Fitting a nanobody to mitomycin resistance protein

This site on bacterial mitomycin resistance protein poses a problem of mixed chemistry. Its helices and loops put oily side chains next to acidic groups and exposed backbone, so a binder has to cover the nonpolar surface while leaving polar atoms either a partner or access to water. All the structures and effects on binding described here come from a prediction model, not from laboratory measurements.

The target sequence is: MNPAKVDRKHLLHLTDLPNVGPACEKDLQRIGIRVAAQLRGRDAYDMYAQLCLRTGVLHDPCVIDVFLSITRFMQGEAPRPWWAFSAERKATLASEAPLSLG

The starting nanobody is: QVQLVETGGGLVQPGGSLRLSCTASGFDISDSILNWVRQAPGKGLEWLSSIIGIGGRALYADSVKGRFTISRDNAKNTLYLQMNSLQPDDTAVYFCAKNNEYGGVGEYDYWGQGTQVTVSS

Predicted starting complex, target first:
Amino acid sequence: MNPAKVDRKHLLHLTDLPNVGPACEKDLQRIGIRVAAQLRGRDAYDMYAQLCLRTGVLHDPCVIDVFLSITRFMQGEAPRPWWAFSAERKATLASEAPLSLG
Amino acid sequence: QVQLVETGGGLVQPGGSLRLSCTASGFDISDSILNWVRQAPGKGLEWLSSIIGIGGRALYADSVKGRFTISRDNAKNTLYLQMNSLQPDDTAVYFCAKNNEYGGVGEYDYWGQGTQVTVSS
């Protein structure tokens, strides 16, 4: 859904989340996420790795940005477009130092 | 020209540790999904762990989680498996395997020759 149209009080489907369309909904289901509440406590980088494992291929890094947008939204942050997370993701990947409990 | 060569297997007592290495050539390990897989005597292949090229995150089978650690050194183009708290049922040939970039789940296009790990008193 367009982040500007997201209503935190009406999260009935995964597509009600910011930046989540039907293709992203299927990807979330592939990694065992069927409802928005299951995003709580999830790490976007672990979700991306799980998706790559479940599909056997490396996905576009922008998928991490979408996963950052929805995990942060479920932590209480305002809904934001996925490209607002791209700089943070690039900095994290450039460090290549995996965080403990990451 | 893609090659994977496992080393570091051997005989170890129960509760012991080993570190396996897999040296890759013909591709950059940071551009792939790399895996550790084992085959115990008389059994099929068992997936143990993967490292995802983008982000370098590690994933584990429940049977080895907390005991085994996958890691890599991109400069040496080498994958590692640190195995702790080894038990007799960890006895197997251990392989490293590369996912096909365009393949599906569990489709490995290249394998090493394997290295034998034996856990026995």

Residues are numbered sequentially along each chain, not by an antibody scheme. In the starting model, the binder's CDR2 loop lays I52, I54 and L59 along the target helix that carries Y48, A49, C52 and L53, while binder R57 forms salt bridges with target D43 and D46. CDR1 sets I33 against target C52 and the loop from G56 to L58. In CDR3, N99 hydrogen-bonds to the backbone of target G56, and V105 rests on target R54 and T55. Framework residue W47 covers target L53, and framework R72 and N74 reach target E96.

Each candidate is made from the best design so far, called the parent, and is compared with it. Edits always refer to the binder.

What does G55->V do in CDR2? It is expected to enhance affinity greatly. The glycine only grazes target L93, whereas valine settles against target Y48. Covering part of that aromatic ring with a compact hydrocarbon group probably outweighs two accompanying losses: the packing of binder I54 on target L58, and the salt bridge from binder R72 to target E96. This candidate becomes the parent.

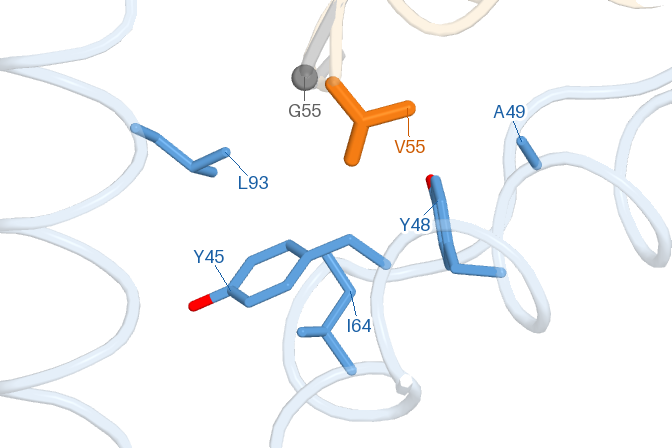
G55->V, with the old residue in gray, the new one in orange and target Y45, Y48, A49, I64 and L93 in blue. These views use one predicted model apiece and draw its polar contacts as dashes; a bond that most other predictions lack is treated as absent in the text.

How do N100->T and G104->W fare together in CDR3? Predicted binding is weaker, and the parent stays. Position 100 remains on the fringe of target G56 and V57. The glycine at 104 brushes target T55 and G56, and tryptophan brushes only T55, so its large ring finds little to cover. Either edit might disturb the shape of the loop, but their effects cannot be separated.

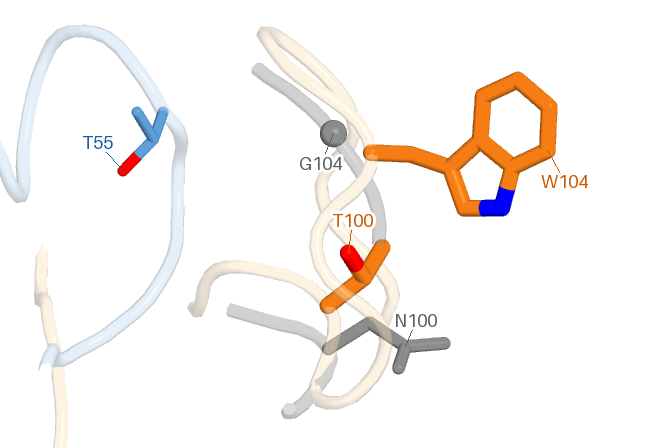
N100->T and G104->W, shown with target T55.

What about S32->I in CDR1 with G103->S in CDR3? The pair is expected to hurt and is dropped. Isoleucine makes no more of target L58 than the serine's faint touch, and position 103 loses its light contact with target T55, G56 and V57. Binder I33 does pick up packing against target G56, so the contacts offer no clear explanation for the decline.

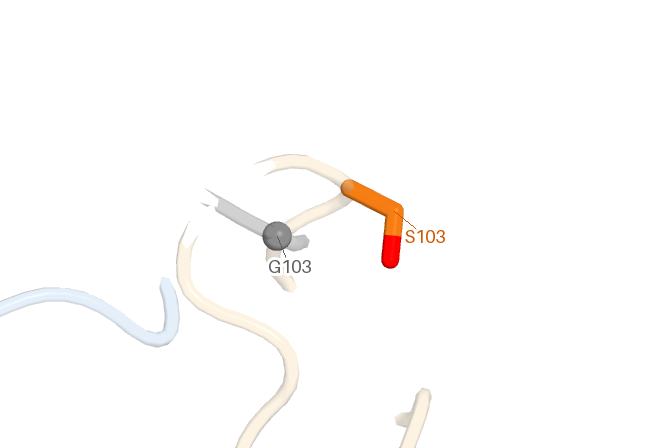
G103->S, with no target residue close enough to be drawn.

How does the site respond to V55->L? Predicted binding is much weaker, so valine stays. Valine lies against target Y48, but with leucine the model cannot place the binder reliably, leaving no new contacts to read. Both side chains are oily, which suggests that shape matters here: leucine is longer and branches farther from the backbone.

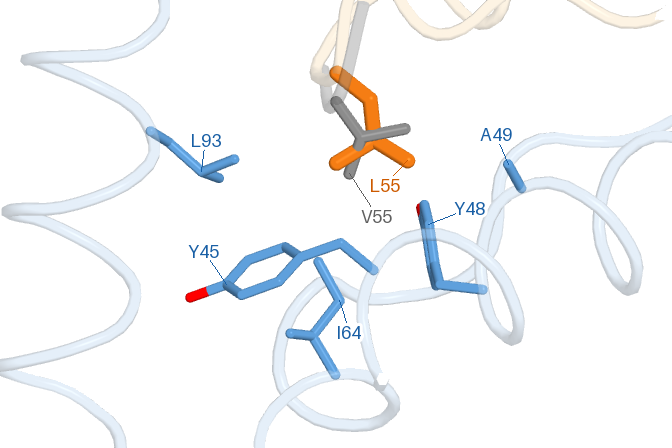
V55->L, shown with target Y45, Y48, A49, I64 and L93.

Does L59->I make a difference in CDR2? Expected affinity is essentially unchanged, and the parent keeps leucine. Both isomers cover target A49, Q50 and L53. This stretch of helix seems to accept either branching pattern in a nonpolar side chain of this size.

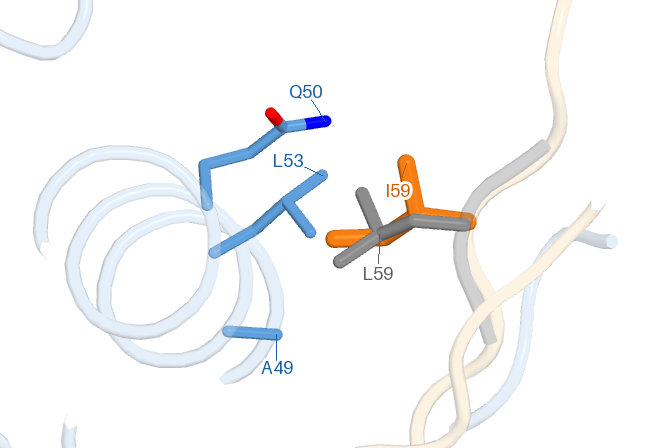
L59->I beside target A49, Q50 and L53.

What follows from D31->V in CDR1? Predicted binding stays about level, and the edit is not kept. Aspartate and valine each only skim target L58. Trading a charge for a hydrophobic group probably matters little when the side chain is hardly buried by the target.

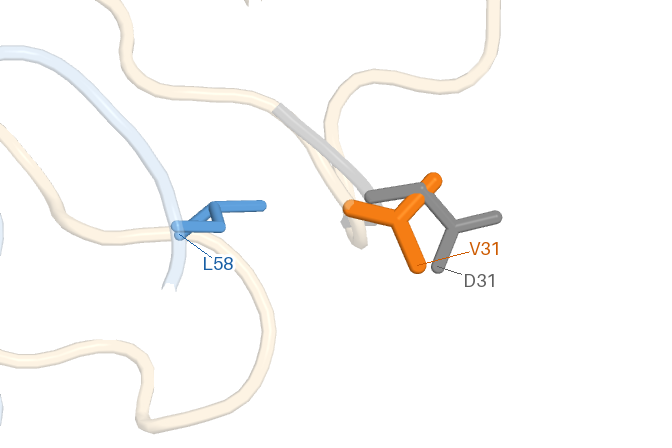
D31->V, shown with target L58.

What happens when S50->G in CDR2 is paired with Y102->F in CDR3? Together they are expected to reduce affinity sharply, and neither is kept. Position 50 stays at the margin of target L53, and position 102 at the margin of target V57. Binder I52 and N99 even add packing, on target L53 and G56 respectively, so the contacts do not explain the result. Each edit removes a hydroxyl, and glycine adds flexibility, so the cost may lie within the nanobody itself.

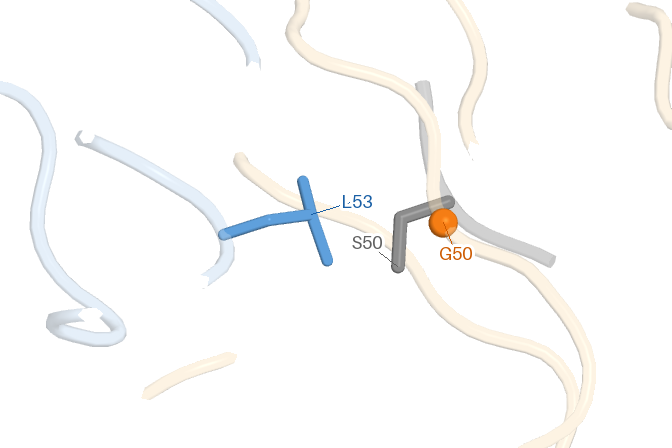
S50->G, shown with target L53.

How does I33->W play out in CDR1? It is expected to hurt badly, and isoleucine stays. In the parent, I33 sits against target C52, V57 and L58. Tryptophan keeps these and adds target L53 and G56, while binder V55 reaches target I64. However, the hydrogen bond from binder N99 to the backbone of target G56 disappears. The bulky ring plausibly crowds out that polar link, a reminder that touching more residues need not mean fitting better.

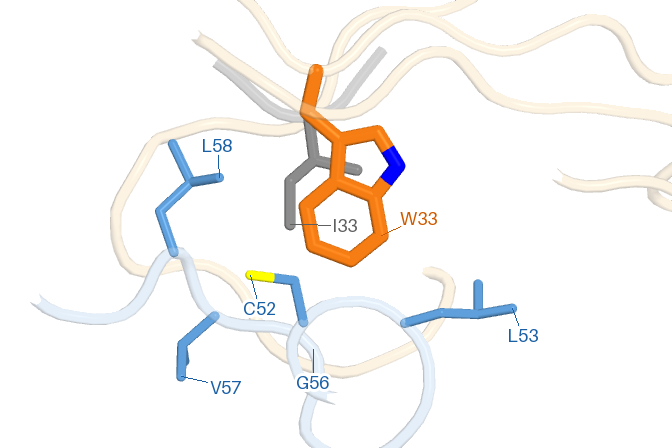
I33->W among target C52, L53, G56, V57 and L58.

What is the effect of I52->V in CDR2? Modelled binding weakens, so the parent is retained. Valine meets the same target residues as isoleucine, A49 and C52, but it is one carbon smaller. With no partner lost, the cause is uncertain, though a looser fit against the helix is a reasonable guess.

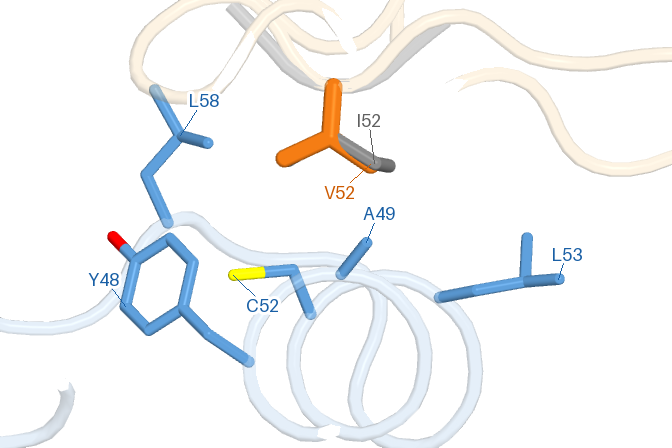
I52->V, shown with target Y48, A49, C52, L53 and L58.

Where do the neighboring edits I54->T and V55->H lead? Predicted binding is far weaker, and both are discarded. The parent's I54 lies on target Y48 and P61, with V55 also on Y48, whereas the candidate has no dependable bound arrangement. More polar side chains may be a poor match for the tyrosine and proline rings, and histidine may also be too large, but neither edit can be singled out.

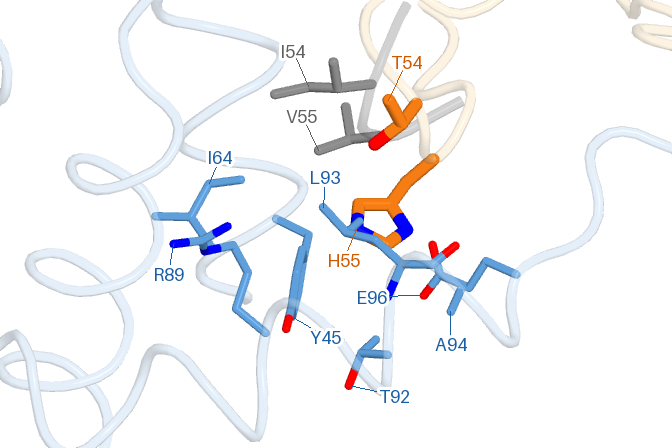
I54->T and V55->H laid onto the parent's pose, with target residues including Y45, I64, L93 and E96.

What comes of S30->R in CDR1 together with I54->L in CDR2? The combination is expected to enhance affinity. Serine has no stable partner, while arginine forms a salt bridge with target E96. Leucine keeps the isoleucine's contacts with target Y48 and P61 and adds L93. Nearby, binder I33 gains packing on target G56, and binder I52 on target Y48. Charge pairing and broader nonpolar coverage could both contribute, in unknown shares. Both edits join V55 in the new parent.

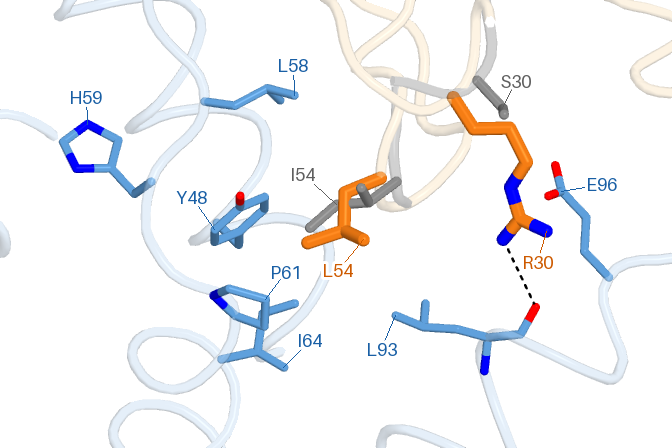
S30->R and I54->L, with target residues including Y48, P61, L93 and E96.

How does a candidate with I52->V and G56->N in CDR2 compare? Its predicted binding is much weaker, and it is set aside. Position 52 trades target Y48 for L53. Binder G56 only brushes target E96, whereas asparagine hydrogen-bonds to the backbone of target A97 and leans on L99. Binder V55 gains target A49, but binder L59 loses it, and binder W47 loses target L53. The new contacts seem to come at the expense of established packing along the helix.

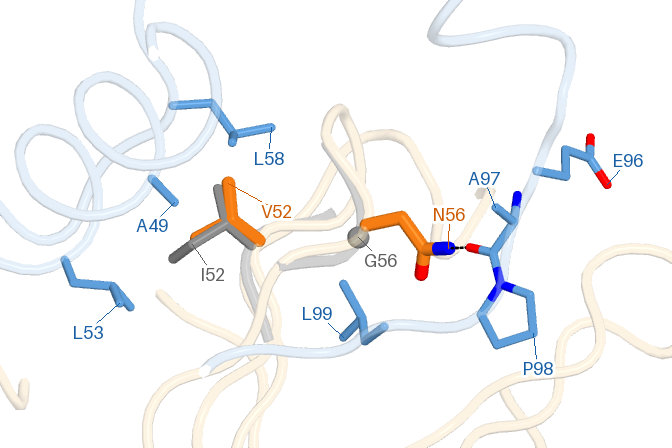
I52->V and G56->N, with target residues including A49, L53, A97 and L99.

And G56->N alone? It is expected to reduce affinity, though less than the pair, and glycine stays. In place of the glycine's light touch on target E96, asparagine rests on target L99, this time without the hydrogen bond. Binder V55 again gains target A49, and binder I52 loses target Y48, suggesting that the edit shifts CDR2. Since I52->V is also unfavorable alone on the earlier parent, both edits probably contribute to the pair's larger decline.

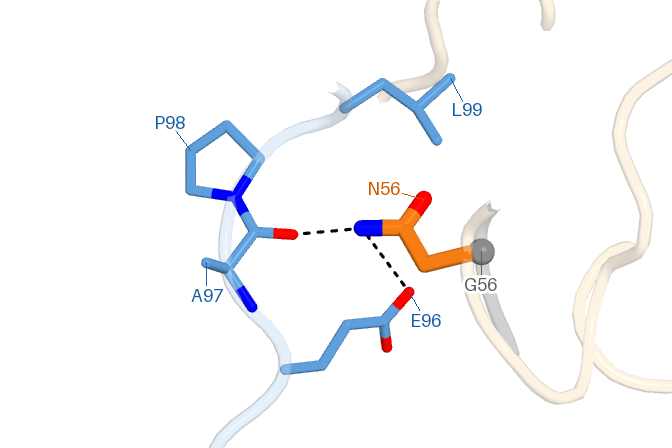
G56->N beside target E96, A97, P98 and L99.

What do S32->G and I33->V do to CDR1? They are expected to hurt considerably and are not carried forward. Position 32 still only grazes target L58. Where I33 spans target C52, G56, V57 and L58, valine holds on to L58 alone, and binder I52 also loses target Y48. That lost coverage is a likely cause, although a more flexible backbone at position 32 could share the blame.

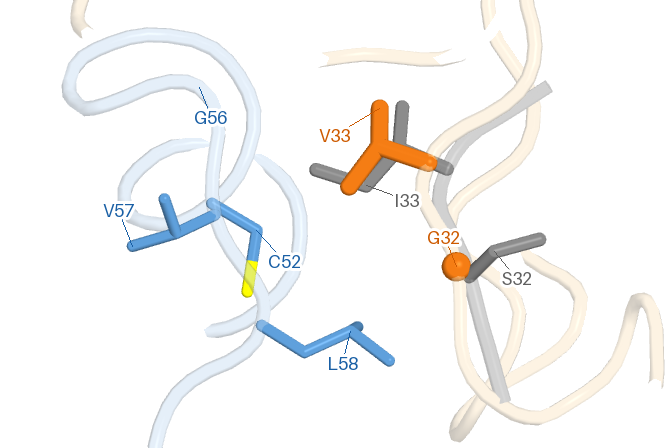
S32->G and I33->V, shown with target C52, G56, V57 and L58.

Does Y102->D matter in CDR3? Predicted affinity hardly moves, and the parent stands. Tyrosine makes only glancing contact with target V57, and aspartate has no lasting partner, so there seems to be little to lose. This tolerance hints that S50->G is the costlier half of the earlier pairing with Y102->F, without proving it.

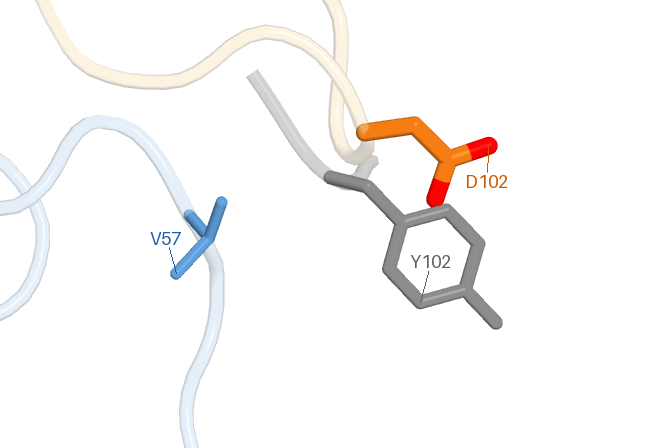
Y102->D, shown with target V57.

What does G104->E bring to the same loop? It is expected to leave binding about the same and is not adopted. Glycine lightly touches target T55 and G56, while glutamate makes no consistent contact and presumably keeps its charge in water.

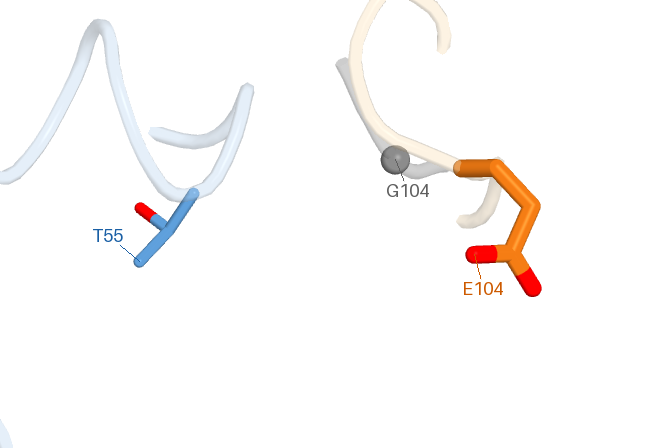
G104->E, shown with target T55.

The best design overall carries S30->R, I54->L and G55->V. Its predicted binding is far stronger than that of the starting nanobody, although the model is only moderately confident in the interface.

Its sequence is: QVQLVETGGGLVQPGGSLRLSCTASGFDIRDSILNWVRQAPGKGLEWLSSIIGLVGRALYADSVKGRFTISRDNAKNTLYLQMNSLQPDDTAVYFCAKNNEYGGVGEYDYWGQGTQVTVSS

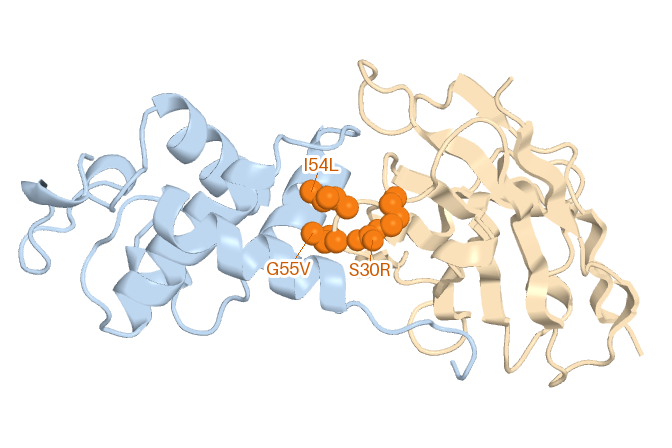
The whole final complex, with the target in pale blue, the binder in pale orange and the side chains that differ from the start as orange spheres.

For this target, the predictions favor aliphatic side chains of closely matched size. Binder L54 and V55 cover target Y48 and L93, I52 lies over target Y48, A49 and C52, and I33 links target C52 to the adjoining loop. Valine is the preferred residue among those tried at 55, and isoleucine at 33 and 52, while position 59 takes leucine or isoleucine. Binder W47 and V105 extend the packing over target L53, R54 and T55.

Around that core, the favored design supplies polar partners: binder R57 for target D43 and D46, binder R30 and N74 for target E96, and binder N99 for the backbone of target G56. None of these is tested on its own, so their roles rest on the modelled contacts.

The predictions argue against tryptophan at binder position 33, leucine at 55, valine at 52 and asparagine in place of the glycine at 56. They also disfavor the paired edits that make 54 and 55 more polar, shrink 32 and 33, or strip the hydroxyls from 50 and 102. Single edits at the peripheral positions 31, 102 and 104 change little. What the predictions reward is a snug hydrophobic fit around target Y48 and C52, with the surrounding salt bridges and backbone hydrogen bond in place.